# A nanobody against the thioredoxin domain of thioredoxin domain-containing protein 9

The binder covered a surface of loops and short helical stretches on the thioredoxin domain of *Caenorhabditis elegans* thioredoxin domain-containing protein 9. This surface combined hydrophobic side chains and exposed backbone with charges of both signs. Every structure and outcome described here was computed, and none rests on a binding measurement.

Target sequence: YEEVADEKEFFEATKKSDKVVCLFYLPGNFRCKIVDKHFEILARKHVGTRFIHVNAEKVHFLTTRLNIRVIPSIAIVVKQQTVDYIRGFDELGGKDEFTTETMENRLARSEV

Starting nanobody (VHH): QVQLVESGGGLVQAGGSLRLSCAASESISNIRTMGWFRQAPGPEREFVATIRWSDGSTYYRNSVKGRFTISRDNAKNTVYLQMNNMKPEDTAVYYCAALILIPSRSDEYYYYWGQGTQVTVSS

Modelled complex:
């Protein structure tokens, strides 16, 4: 589970891996930290999927292009195409408390 | 409800200057970032400049560095864009944007956009 610093690193990651899961975060946001904990686990389990996170404040061109409207948001990129988004926690139960398995099952809709 | 109101757009000759203003509605206390984006014919909306509300850190698109200056007035929830040495390629609709924490949607930040103001740079 790795940080990308800017838009260039984001696009390089999507070129190097067929399956990328990217968290758009803000430093200090508690819900983003919850996602970080789940993604640390899932990155070790799903070795064929590259898990990354990026500070949304450093990638304004990317957040605009991908139509990121809420933080935290998760973009799922397969073969350099964004195929799905998880926007906030509404699809994860709408609460801070959800299992790593709940996140894993939601990501599996896109085979990541 | 969050409202962003842009002002200061208009027609300017190349090499001239313009100053844009954007005020957030008076009820907003949780701004993370405000800034300016623009949309010219053809390409999608593009980043111009942002300012972080907590510490005043600024970020600029490379093509406007040294020509444009973003600033803020915390007391008025207002962001400004001073545009100097303007070029015809700066012609666009300029949108104010804000990243705001909504209290009823705890711990999630939302992007809000203004209506846009036309800026035209004649040669």
């Amino acid at each position: 589970y790795e940080e990308v610093a800017d838009e260039k690193e984001f696009f390089e990651a999507t070129k190097k891996s067929d399956k990328v899961v990217c968290l758009f975060y803000l430093p200090g946001n508690f819900r983003c930290k919850i996602v970080d904990k789940h993604f640390e686990i899932l990155a070790r389990k799903h070795v064929g999927t590259r898990f990354i996170h990026v500070n949304a404040e450093k990638v304004h061109f990317l957040t605009t292009r991908l139509n990121i409207r809420v933080i935290p948001s998760i973009a799922i990129v397969v073969k350099q195409q964004t195929v799905d988004y998880i926007r906030g926690f509404d699809e994860l139960g709408g609460k801070d408390e959800f299992t790593t398995e709940t996140m894993e099952n939601r990501l599996a809709r896109s085979e990541v | 409800q969050v409202q962003l109101v842009e002002s200061g757009g208009g027609l300017v000759q190349a090499g001239g200057s313009l100053r844009l203003s954007c005020a957030a509605s008076e009820s907003i206390s949780n701004i993370r970032t405000m800034g300016w984006f623009r949309q010219a014919p053809g390409p999608e909306r593009e980043f111009v400049a942002t300012i972080r509300w907590s510490d005043g850190s600024t970020y600029y698109r490379n093509s406007v560095k040294g020509r444009f200056t973003i600033s803020r007035d915390n007391a008025k929830n207002t962001v400004y864009l001073q545009m100097n040495n303007m070029k015809p390629e700066d012609t666009a609709v300029y949108y104010c944007a804000a990243l705001i924490l909504i209290p009823s949607r705890s711990d999630e930040y939302y992007y809000y956009w203004g209506q846009g103001t036309q800026v035209t740079v004649s040669s």

Residues are numbered sequentially along each chain, without an antibody numbering scheme. Edits always refer to the binder, and each mutant was made from and compared with the incumbent, the best design up to that point.

At the start, binder R32, T33 and R52 converged on target E57, while F37, F47 and T50 surrounded target H60. CDR3 reached target L26, N29, R31 and D90 and ran alongside the target loop from I68 to I71.

## CDR1 and target E57

The first mutant combined I28->V, R32->Y and T33->S in CDR1, and its predicted affinity was higher. Y32 lay against target L26 and E57 as the arginine had, but without the salt bridge, and S33 gave up the threonine's hydrogen bond to E57. Position 28 made no lasting contact in either form. Elsewhere, binder Y59 settled on E57, and E44 paired with target R65 as R45 left target T64. Aromatic packing may have made up for the lost polar bonds. This mutant became the incumbent.

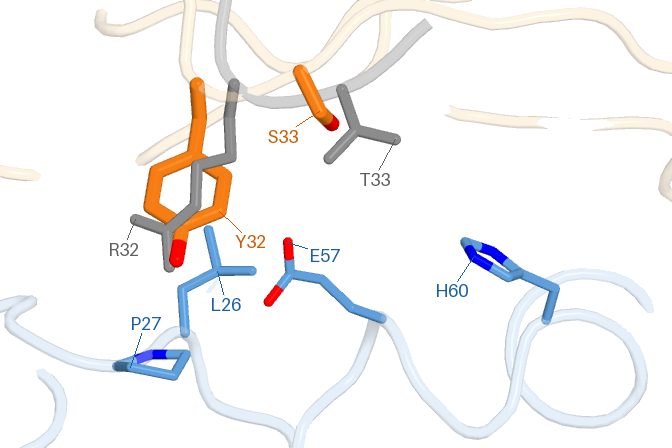
R32->Y and T33->S near target L26, P27, E57 and H60, with old side chains in gray, new ones in orange and target residues in blue. Dashes in these pictures mark polar contacts in a single prediction; the description keeps to bonds found in a majority of the models.

## CDR2 and the end of CDR3

With R52->K and Y59->F in CDR2 and Y111->L in CDR3, the design fell far behind in the prediction. No reliable binding arrangement emerged. In the incumbent, R52 and Y59 had both engaged target E57, and Y111 had covered target I68, R69 and I71. Even conservative edits change reach and hydrogen bonding, but the loss could not be traced to any one of these.

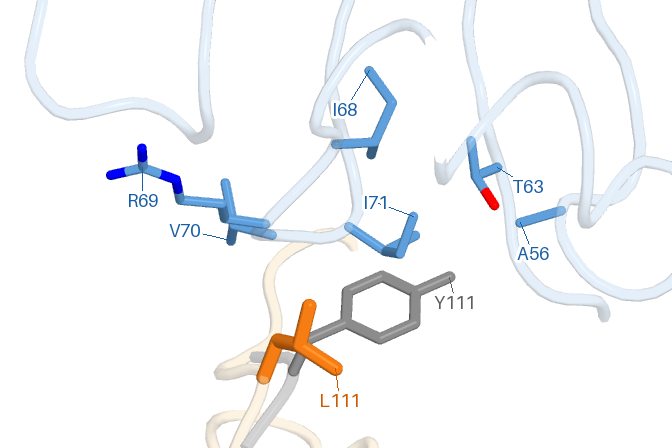
Y111->L overlaid on the earlier design's pose, near target I68, R69, V70 and I71.

The modelled interaction got weaker with T50->S in CDR2 and Y110->W and Y111->P in CDR3. The binder shifted, with S50 losing its hold on target H60, W110 lying on target R69 instead of V70, and P111 meeting H60. Proline has no amide hydrogen to donate, which may explain why the backbone hydrogen bond from position 111 to R69 disappeared.

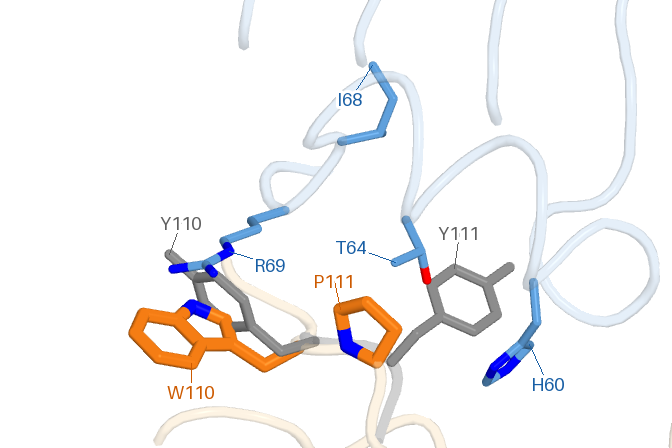
Y111->P and Y110->W, with the old binder overlaid on the new pose, near target H60, T64, I68 and R69.

A mutant carrying Y110->E and Y111->W came out ahead in the prediction. W111 kept the backbone bond to target R69 and spanned R69 and H60, giving up the tyrosine's contacts with I68 and I71. E110 only grazed target R69 and V70, while binder Y59 gained target K58. The broader indole ring was a plausible source of the gain, although it was not tested alone. Both edits were carried forward.

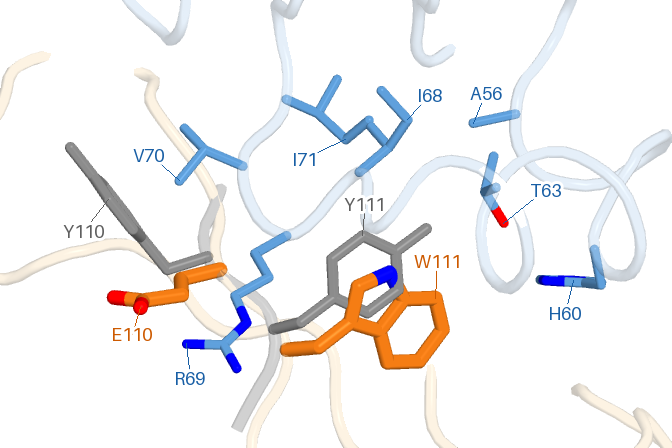
Y111->W and Y110->E beside target H60, I68, R69, V70 and I71.

Three CDR3 edits, S106->P, E110->R and W111->Y, gave lower predicted affinity. P106 added packing on target R31, but Y111 no longer reached target H60. R110 remained peripheral, though it brought a positive charge near target R69. Either the smaller ring or the reversed charge could have been responsible.

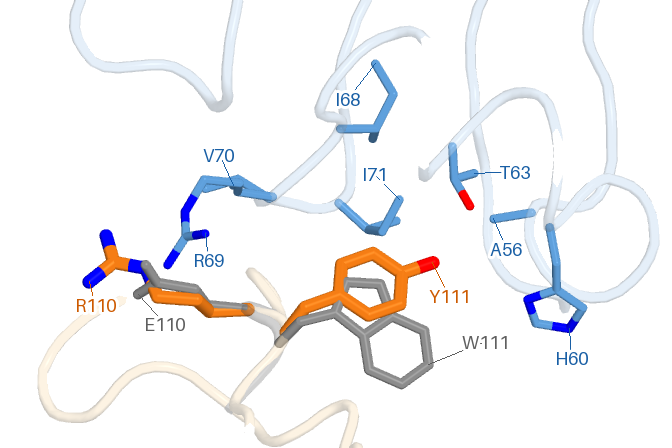
W111->Y and E110->R near target H60, I68, R69, V70 and I71.

## Side chains around target L26 and E57

Pairing Y32->R in CDR1 with L99->M in CDR3 produced what was expected to be a much weaker binder. R32 recovered its salt bridge to target E57 and kept the contacts with L26 and P27. M99 touched target I71 as well as L26. These added contacts did not explain the decline, so the incumbent's advantage lay in something they did not capture.

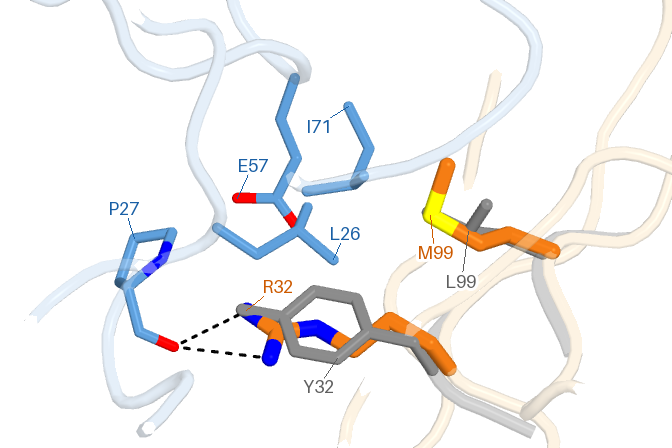
Y32->R and L99->M among target L26, P27, E57 and I71.

Predicted affinity was also far lower for L99->F, R105->P and W111->F, all in CDR3. The complex could not be modelled with confidence. Proline removed the charge that had paired with target D90, while the phenylalanines altered the side chains that had rested on target L26 and H60. Their separate effects remained unresolved.

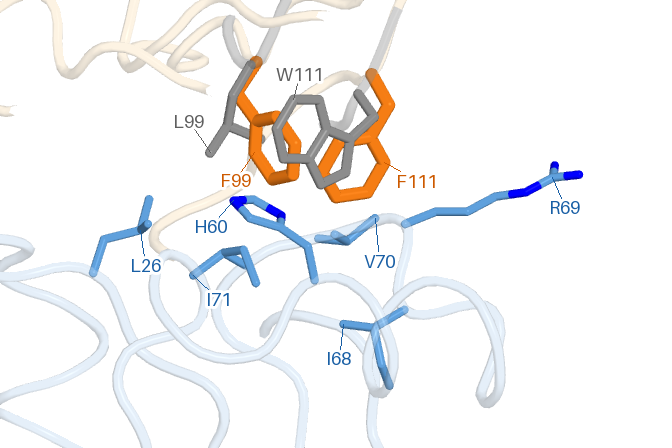
W111->F and L99->F overlaid on the earlier design's pose, near target L26, H60, R69 and I71.

R52->L in CDR2 together with L99->V in CDR3 made the modelled interaction much weaker. Again the binder found no dependable position. Leucine could not replace the salt bridge to target E57, and valine offered less reach toward target L26. Both replacements of R52 had accompanied large predicted losses, suggesting a need for arginine, although neither was made alone.

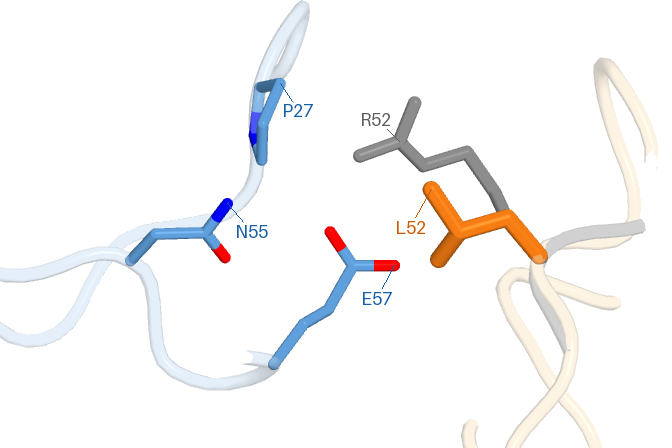
R52->L overlaid on the earlier design's pose, near target P27, N55 and E57.

The mutant with Y32->I in CDR1 and Y59->Q in CDR2 finished well behind in the prediction. I32 lost target L26 and P27, and Q59 merely brushed the E57 and K58 side chains that tyrosine had covered. The binder moved, breaking its bonds from T50 to target H60 and from R105 to target D90. The two rings had probably helped to fix its orientation.

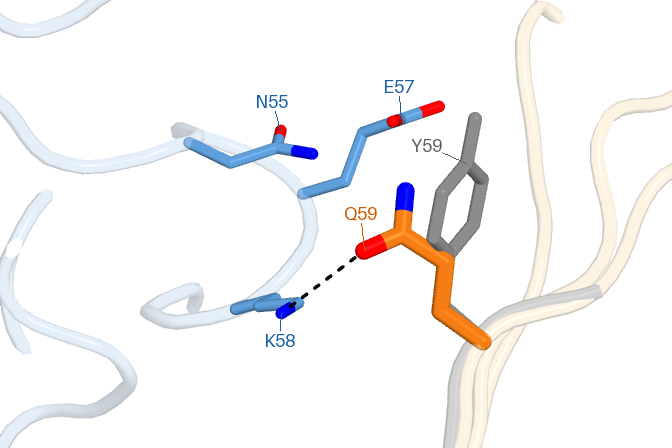
Y59->Q, with the old binder overlaid on the new pose, near target N55, E57 and K58.

## CDR3 along target N29 to R31

Combining Y59->R in CDR2 with S106->G and D107->E in CDR3 lowered the predicted affinity. R59 made little contact with target E57 and K58, and G106 lost the backbone hydrogen bond to target R31. E107 kept its bonds involving the backbone at target N29 and F30, but not the aspartate's close fit against N29. Looser packing and the flexibility of glycine may both have contributed.

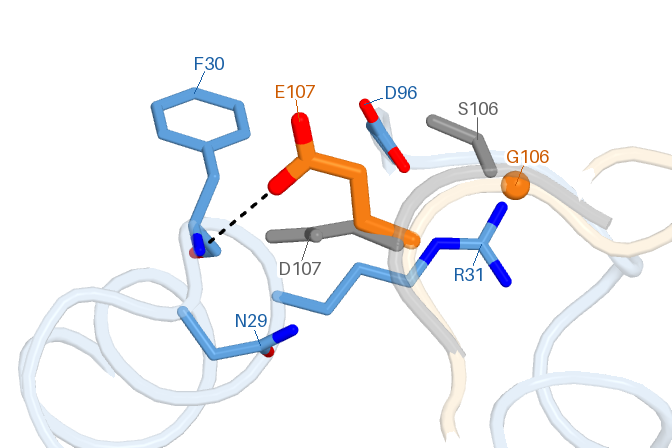
D107->E and S106->G near target N29, F30, R31 and D96.

Y32->L in CDR1 and S106->L in CDR3 yielded a design expected to be a far weaker binder. No trustworthy pose was obtained. Leucine at 32 lacked the hydroxyl for the bond to the target P27 backbone, and at 106 it placed a bulkier group beside target R31, but neither explanation could be checked.

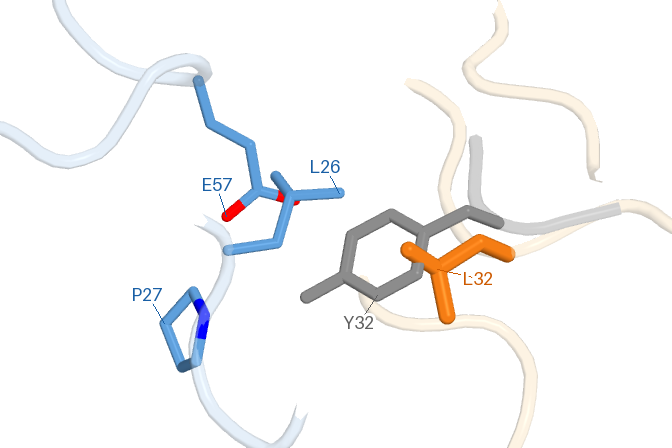
Y32->L beside target L26, P27 and E57.

For S57->I in CDR2 with S106->P in CDR3, the modelled interaction got stronger. Binder residue 57 stayed clear of the target. P106 kept the backbone bond to target R31 and added packing against it, although D107 lost a hydrogen bond to target N29. Proline may have stiffened the loop in a suitable shape, in which case its earlier benefit had been masked by the edits at 110 and 111. An indirect effect of I57 remained possible. This mutant replaced the incumbent.

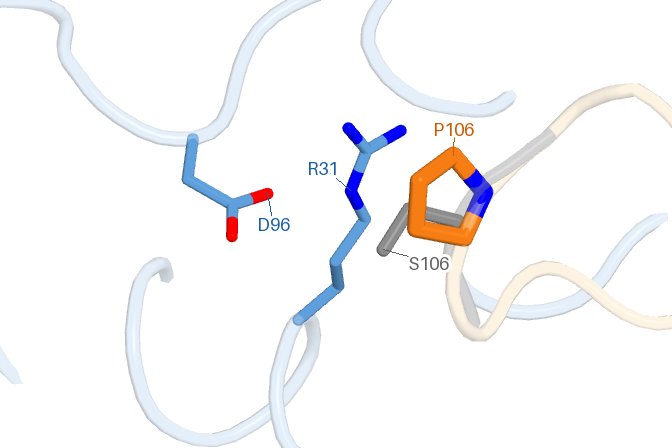
S106->P near target R31 and D96.

Predicted affinity dropped sharply with S29->P in CDR1 and D107->S in CDR3. Binder residue 29 lay outside the interface before and after. S107 kept its backbone bond to target N29 and touched R31, but lost the packing on N29 and the bond to the F30 backbone, a modest change for so large an effect.

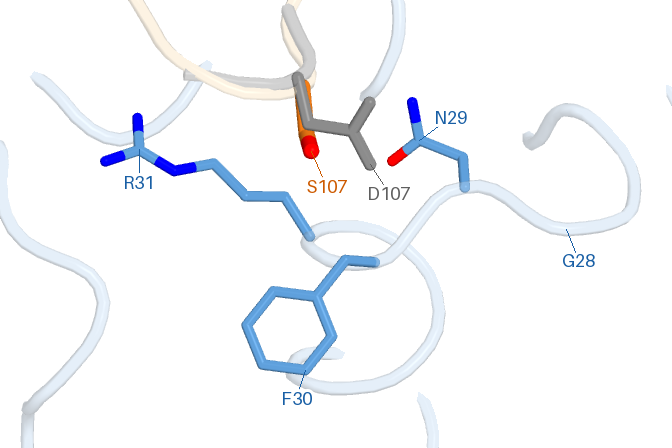
D107->S beside target G28, N29, F30 and R31.

The same S29->P and D107->S edits, joined by L101->E in CDR3, came out about level with the incumbent in the prediction. S107 behaved as before, E101 made no steady contact, and binder T50 lost target H60. L101->E alone separated this mutant from the previous one and so offset its deficit, for reasons the contacts did not reveal. The incumbent was retained.

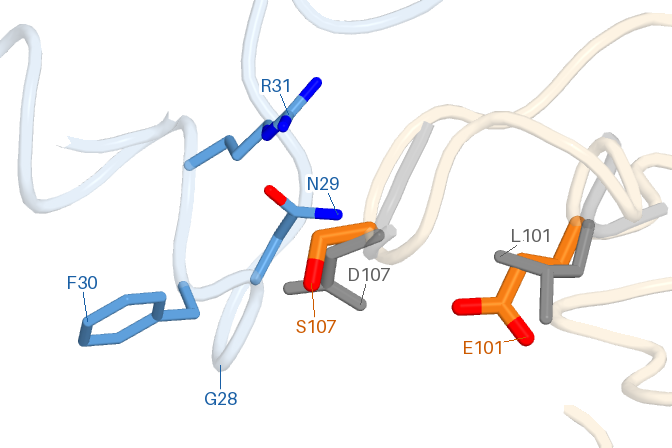
D107->S and L101->E, shown with target G28, N29, F30 and R31.

## The rim of the target E57 patch

Y59->L in CDR2 and I102->R in CDR3 made the modelled interaction far weaker. L59 only skimmed target E57 and H60, losing the tyrosine's packing on E57 and K58. R102 lay more closely on target V70 than isoleucine had, but binder E108 came near the like-charged target D90. Lost ring packing and charge repulsion were both plausible causes.

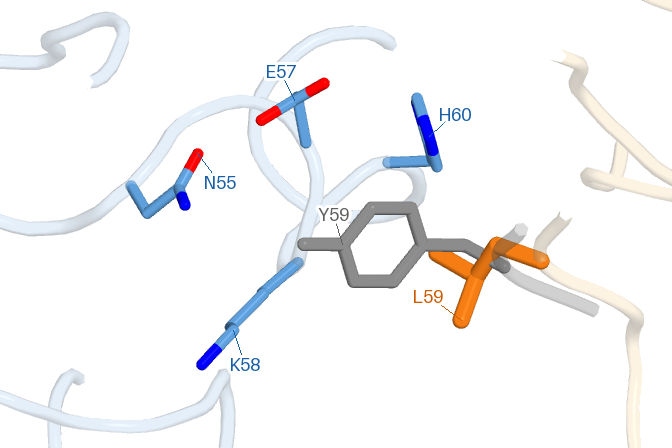
Y59->L near target N55, E57, K58 and H60.

S33->T in CDR1 with L101->E in CDR3 left predicted affinity essentially unchanged. T33 just reached target E57 without regaining its original hydrogen bond, E101 stayed off the target, and D107 loosened on target N29 and F30. L101->E thus showed no general benefit, and neither edit was kept.

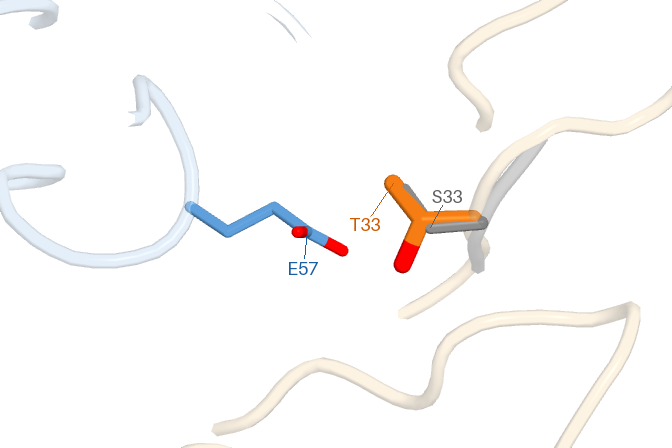
S33->T beside target E57.

## CDR1 and CDR3 over target L26

A mutant with L99->Y and D107->N in CDR3 was expected to bind about as well as the incumbent. Y99 extended from target L26 to A56 and I71. N107 exchanged packing on target N29 and the bond to F30 for contact with R31, and binder T50 left target H60. Gains and losses may have cancelled, and position 99 could evidently hold a larger residue in this setting. The incumbent stayed.

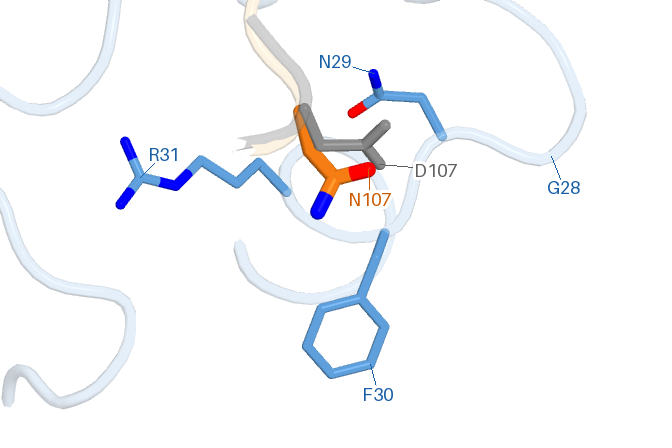
D107->N near target G28, N29, F30 and R31.

Y32->Q in CDR1 and Y109->R in CDR3 put the design far behind in the prediction. Both tyrosines had packed on target L26, which Q32 scarcely reached and R109 did not touch. The backbone bond from position 109 moved from target I71 to R69, and binder P106 lost target R31. Flexible polar side chains appeared to be poor partners for this hydrophobic spot.

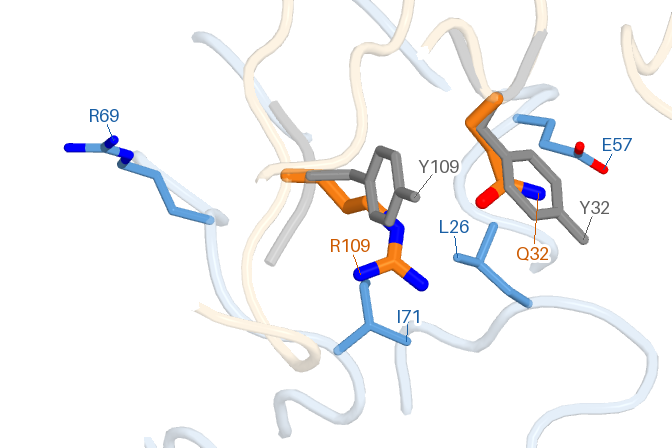
Y109->R and Y32->Q, with the old binder overlaid on the new pose, near target L26, E57, R69 and I71.

With Y32->F in CDR1 and L99->F in CDR3, predicted affinity was much lower. Both rings packed on target L26 and E57, but F32 could not bond to the P27 backbone. The binder shifted, taking F47 and T50 away from target H60. Since tyrosine had been tolerated at 99, bulk alone was an unlikely cause, and the missing hydroxyl at 32 may have mattered.

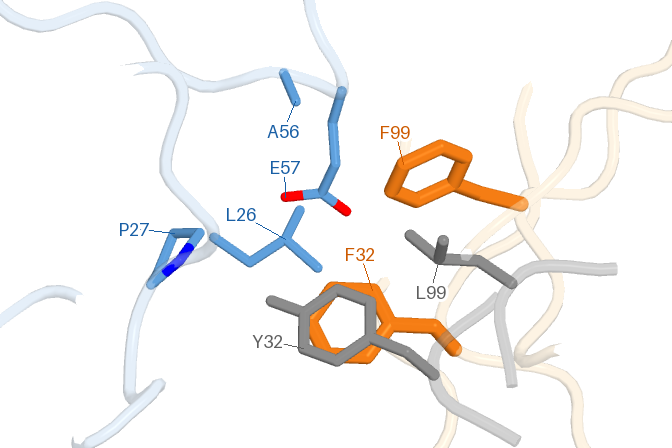
Y32->F and L99->F among target L26, P27, A56 and E57.

## The interface as a whole

The best design carried I28->V, R32->Y, T33->S, S57->I, S106->P, Y110->E and Y111->W. It was expected to be a far stronger binder than the starting nanobody, and its interface was modelled with confidence.

Final sequence: QVQLVESGGGLVQAGGSLRLSCAASESVSNIYSMGWFRQAPGPEREFVATIRWSDGITYYRNSVKGRFTISRDNAKNTVYLQMNNMKPEDTAVYYCAALILIPSRPDEYEWYWGQGTQVTVSS

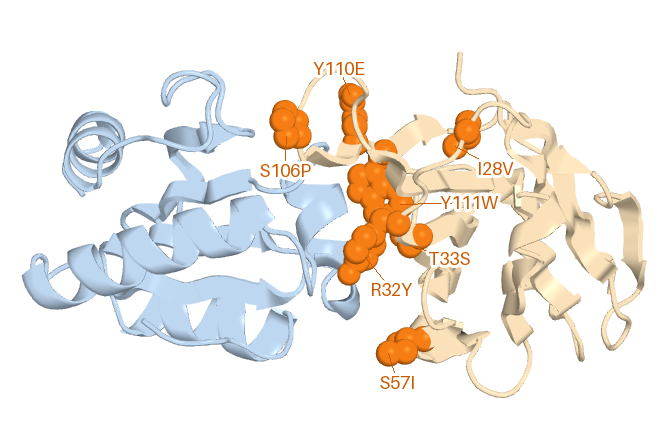
The whole final complex, with the target in pale blue, the binder in pale orange and side chains that differ from the start as orange spheres.

The predictions favored aromatic and aliphatic cover for target L26, supplied by binder Y32, L99 and Y109, with Y32 also bonding to the target P27 backbone. At target E57 and K58, they favored a salt bridge from R52 to the glutamate and a tyrosine at 59 lying across both side chains. Target H60 was enclosed by F37, F47, T50 and the large ring of W111, although the T50 contact could be lost without a net predicted cost.

In CDR3, the favored arrangement had proline at 106 against target R31, aspartate at 107 beside N29 and F30, and complementary charges pairing E108 with R31 and R105 with D90. The backbones of Y109 and W111 bonded to target I71 and R69. Position 107 accepted serine or asparagine in some combinations.

The predictions argued against replacing Y32, R52 or Y59, putting proline or a smaller side chain at 111, and stripping ring packing from target L26. An extra salt bridge or additional contacts did not ensure higher predicted affinity. Because edits were made in groups, these preferences applied more firmly to the combinations than to any single residue.